Changing a nanobody at its interface with Complexin-2

The starting design was a 119-residue nanobody set against a largely helical face of Complexin-2 from Selenomonas. Target and binder were modeled together, so every structure and binding outcome here is a prediction rather than a measurement.

Target sequence: MALCYQPDQYPELLKSYMQEAYAALEHEDQHHYEMAVSKITMELKYLVKSHFLTDGEAEEMKSYFWGQVV

Starting design: QVKLQESGGGLVQPGGSLRLSCASSVPISSFNLLGWYRQAPGKQRELVAGIDSDDDTFYADSVKGRFTISRDDAKNTVFLQMNSLTTEDTAVYYCNAIYLSADHSAAYWGQGTQVTVSS

Residues are numbered sequentially along each chain, not by an antibody scheme. The binder's CDR2 residues D52, D54 and D56 formed salt bridges with target K45. In CDR3, I98 and L100 covered target M35, S38, K39 and M42, while L33 of CDR1 also met S38. Framework residues Y37, L47 and F58 lay against target W66, and R45 paired with target E34. Each design was compared with the parent sequence, the best one so far. Changed residues always belong to the binder.

Design 1. D52N/S105Y replaced an aspartate that touched target M42 and paired with K45, and a CDR3 serine that grazed M35 and K39. Predicted affinity decreased sharply, and no reliable pose emerged. Losing a charge beside K45 may have hurt, as may the tyrosine's bulk.

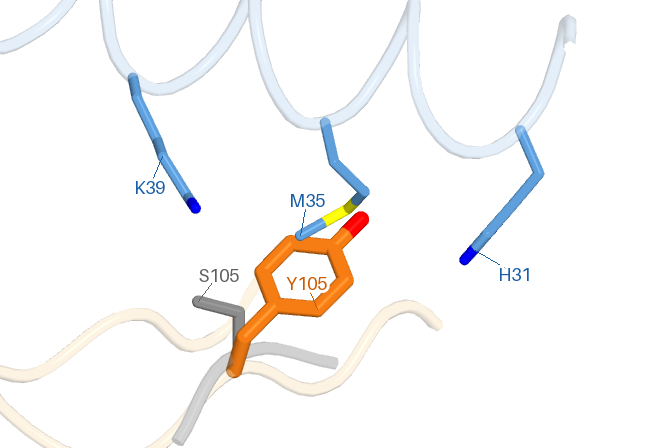
S105Y, overlaid on the parent's pose, near target H31, M35 and K39, with old side chains gray, new ones orange and target residues blue. Throughout, dashed lines are the polar contacts of just the one model drawn; the text counts only contacts that most of the models share.

Design 2. A106Y/A107L enlarged two CDR3 alanines that brushed target M35 and, for A107, H31. The design was a poorer predicted binder and could not be placed with confidence. This stretch of loop may have little room for large side chains.

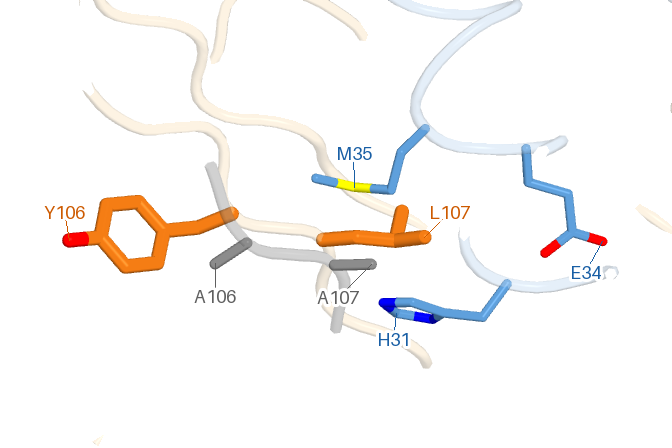
A106Y/A107L beside target H31, E34 and M35.

Design 3. Y99K/A106S changed a CDR3 tyrosine with no stable target contact and the alanine bordering target M35. Predicted affinity was essentially unchanged, and the parent was kept. K99 made no lasting contact either, and the small S106 skimmed M35 as alanine had.

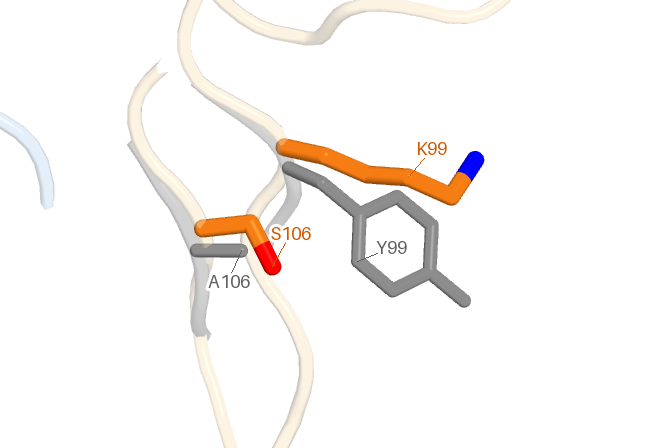
Y99K/A106S, with no target residue near enough to draw.

Design 4. D56A/L100M removed one salt bridge to target K45 and replaced the leucine resting on K39 and M42. The design was predicted to bind worse, and its pose was uncertain. Methionine preserves leucine's nonpolar character, so the likelier cost was that alanine offered K45 neither charge nor much surface.

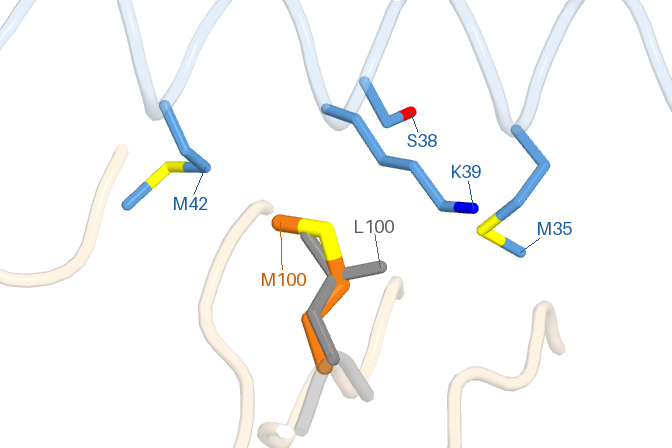
L100M among target M35, S38, K39 and M42.

Design 5. D56Q/L100D altered the same contacts, with target K45 and with K39 and M42. This was a much poorer predicted binder, lacking a dependable pose. Besides giving up a salt bridge, it put a charge where leucine had covered a methionine, probably an unfavorable exchange.

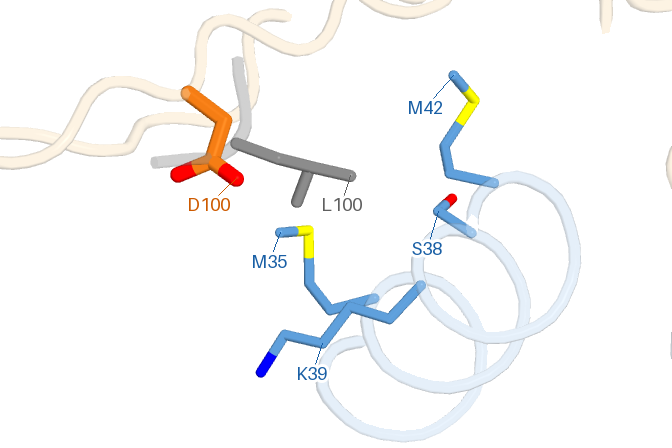
L100D, overlaid on the parent's pose, near target M35, S38, K39 and M42.

Design 6. S101G/S105E changed two CDR3 serines, the first without steady target contact and the second just reaching target M35 and K39. Predicted affinity increased, and this became the parent sequence. E105 lay against both residues and formed a salt bridge with K39. That pairing plausibly explains the gain, although G101, which made no steady contact, could have helped by altering the loop's flexibility.

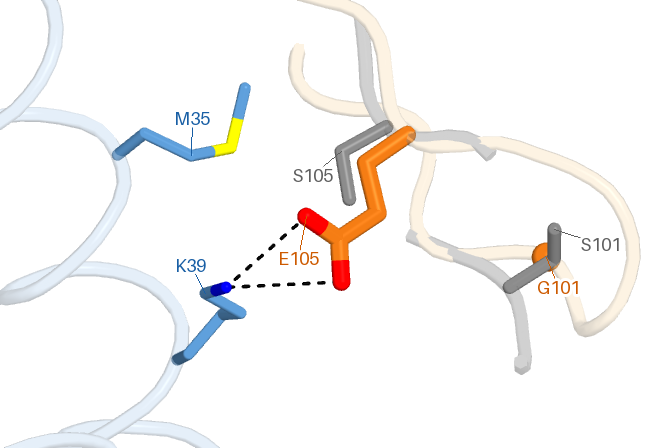
S101G/S105E with target M35 and K39.

Design 7. A106I/A107F replaced the alanines at the edge of target H31 and M35. The design was predicted to bind far worse. F107 pressed against H31, E34 and M35, while I106 made no steady contact. Binder D52 and L100 gained packing on K45 and M42, respectively, but I98 lost M35 and S38, and binder W109 lost E34. The added bulk seems to have displaced existing contacts.

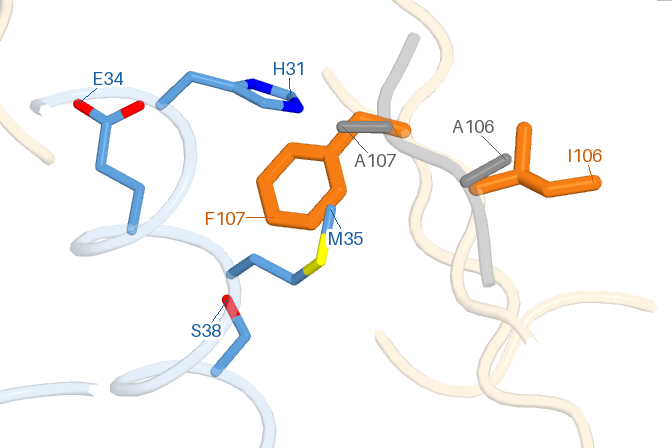
A106I/A107F beside target H31, E34, M35 and S38.

Design 8. D54V/L100I exchanged an aspartate paired with target K45 and the leucine lying on K39. Predicted affinity decreased greatly, leaving no trustworthy pose. Valine cannot form the salt bridge, and isoleucine, branched close to the backbone, may fit differently from leucine.

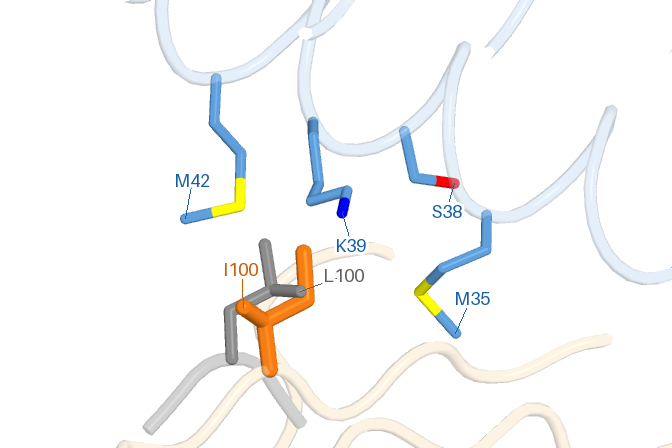
L100I among target M35, S38, K39 and M42.

Design 9. L33Y/D54R enlarged the CDR1 leucine on target S38 and reversed a charge facing K45. The result was a far poorer predicted binder with no settled placement. Arginine would be expected to repel K45, and tyrosine may also have crowded the helix.

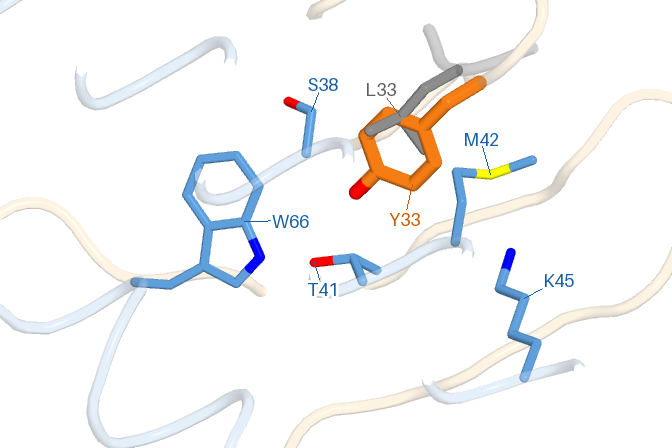
L33Y near target S38, T41, M42, K45 and W66.

Design 10. D52S/D54S replaced two aspartates paired with target K45, of which D52 also touched M42. The design was predicted to bind much worse, and the model found no convincing pose. Serine can hydrogen-bond but carries no charge, suggesting that polarity alone was insufficient here.

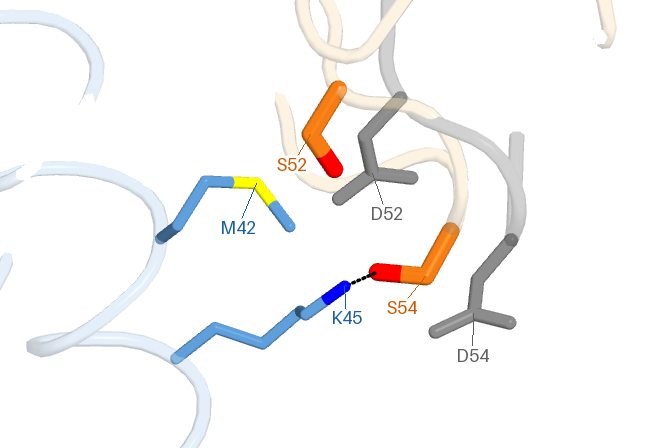
D52S/D54S beside target M42 and K45.

Design 11. N32V/I98F changed a CDR1 asparagine that grazed target M42 and the isoleucine on M35 and S38. Predicted affinity stayed about level, so the parent was retained. V32 packed against M42, and F98 added K39 to the old contacts. However, binder E105 now lay near target E20, and repulsion may have offset the extra packing.

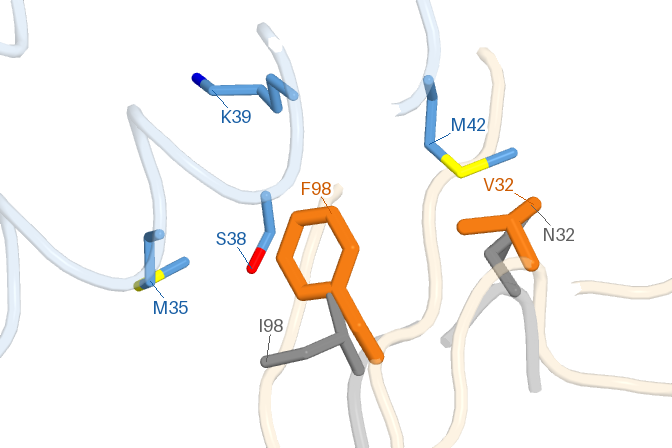
N32V/I98F with target M35, S38, K39 and M42.

Design 12. L100Q/A106W replaced the leucine on target K39 and the alanine skimming M35. Predicted affinity decreased steeply, and the pose was unreliable. A polar residue at 100 may have weakened nonpolar packing, while tryptophan again brought bulk to 106.

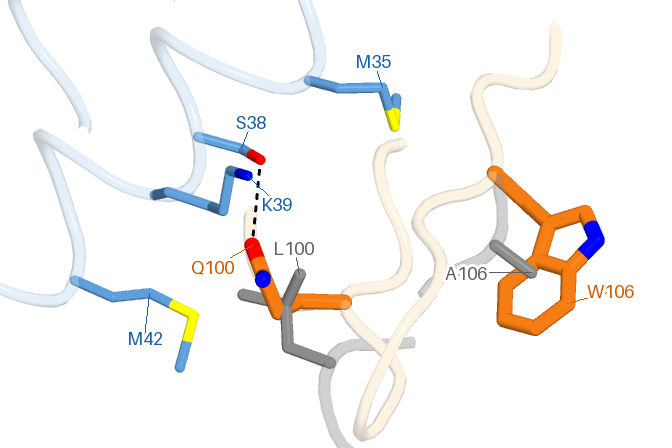
L100Q/A106W near target M35, S38, K39 and M42.

Design 13. D52W/F58Y changed the aspartate contacting target M42 and K45 and the phenylalanine on T41 and W66. The design was a poorer predicted binder. W52 spread across T41, M42, K45 and K62, while binder N32 gained packing on M42 and L33 on W66. Y58 kept W66 but lost T41. The broader contact apparently did not repay that loss and the missing salt bridge.

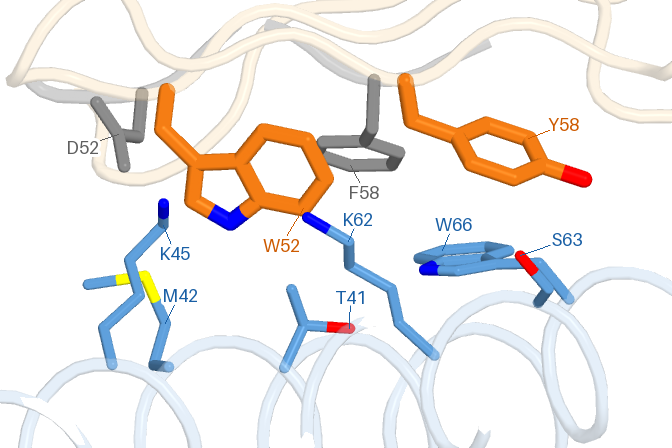
D52W/F58Y among target T41, M42, K45, K62, S63 and W66.

Design 14. D54E/L100F lengthened an acid paired with target K45 and replaced the leucine on K39. The design was predicted to bind far better and became the parent sequence. E54 kept the salt bridge, and F100 covered both K39 and M42. Binder N32, Q44 and D56 gained packing on M42, Q30 and K45, respectively, although Y37 lost W66 and I98 lost S38. Retained charge and wider nonpolar coverage probably suited the helix, but their shares cannot be separated.

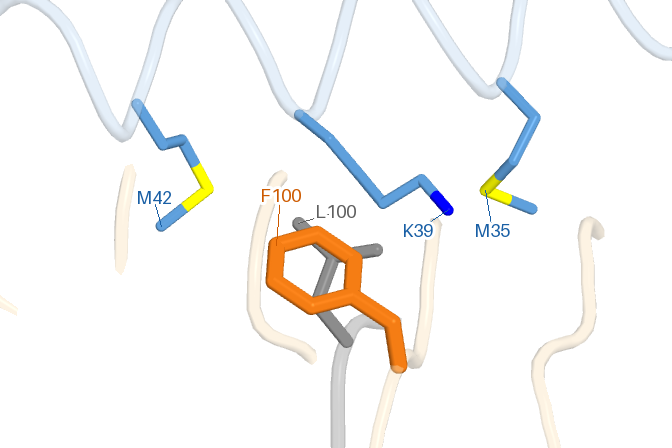
L100F beside target M35, K39 and M42.

Design 15. D56W/F100M replaced an aspartate that lay against and paired with target K45, and the phenylalanine on K39 and M42. Predicted affinity increased, making this the new parent. W56 packed on T41 and K45, and M100 kept both of phenylalanine's partners. Binder Y37 regained W66, while N32 lost M42, A60 lost W66 and Y59 lost a backbone hydrogen bond to K62. Since M100 also appeared in design 4, the contrast suggests that tryptophan's broad surface could replace the charge at 56 where alanine could not, though the parents differed.

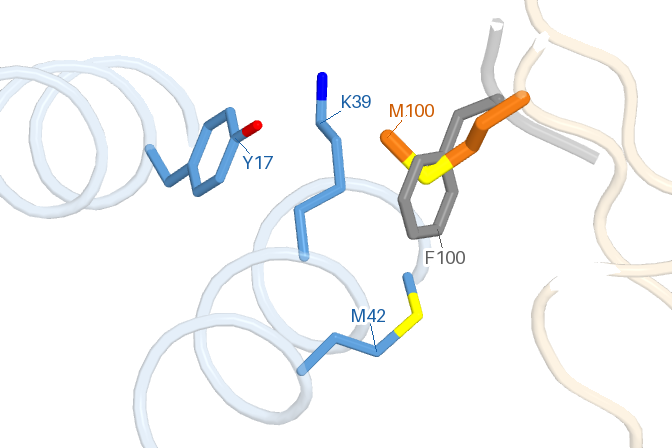
F100M with target Y17, K39 and M42.

Design 16. E54A/F58Y changed the glutamate, by now bridging target K45 and K49, and the phenylalanine on T41 and W66. This was a much poorer predicted binder, without a credible pose. Removing the acid was a likely cause, although Y58 had also accompanied the decline in design 13.

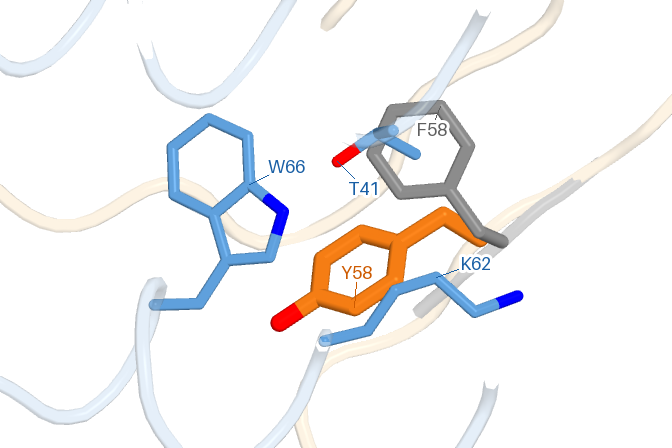
F58Y, overlaid on the parent's pose, near target T41, K62 and W66.

Design 15 was the best overall, carrying D54E/D56W/L100M/S101G/S105E relative to the start. It was predicted to bind far better than the starting design, with a confidently modeled interface.

Final design: QVKLQESGGGLVQPGGSLRLSCASSVPISSFNLLGWYRQAPGKQRELVAGIDSEDWTFYADSVKGRFTISRDDAKNTVFLQMNSLTTEDTAVYYCNAIYMGADHEAAYWGQGTQVTVSS

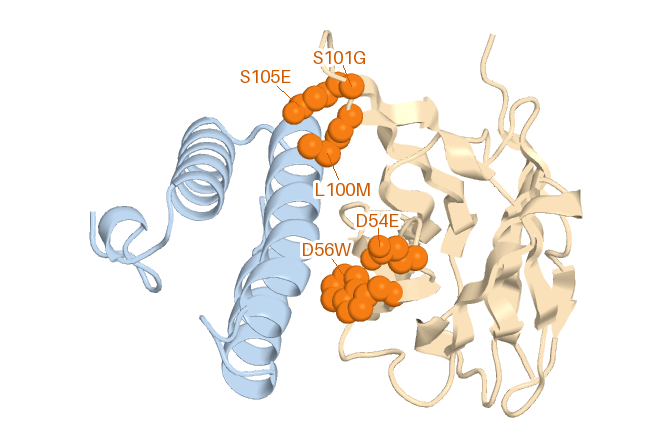
The final complex, with the target pale blue, the binder pale orange and the changed side chains as orange spheres.

The predictions favor acids facing this target's lysines: aspartate at binder position 52 for K45, glutamate at 54 for K45 and K49, and glutamate at 105 for K39. Between these they favor nonpolar cover, with tryptophan at 56 over T41 and K45, and methionine or phenylalanine at 100 over K39 and M42. Binder L33 and I98 complete the contact along that helix. Y37, L47 and F58 remain around target W66, and R45 pairs with target E34.

The predictions disfavor removing the negative charge at 52 or 54, polar residues at 100, tyrosine at 58, and large side chains at 106 and 107. Because changes were made in pairs, these preferences are inferences, strongest where several designs agreed.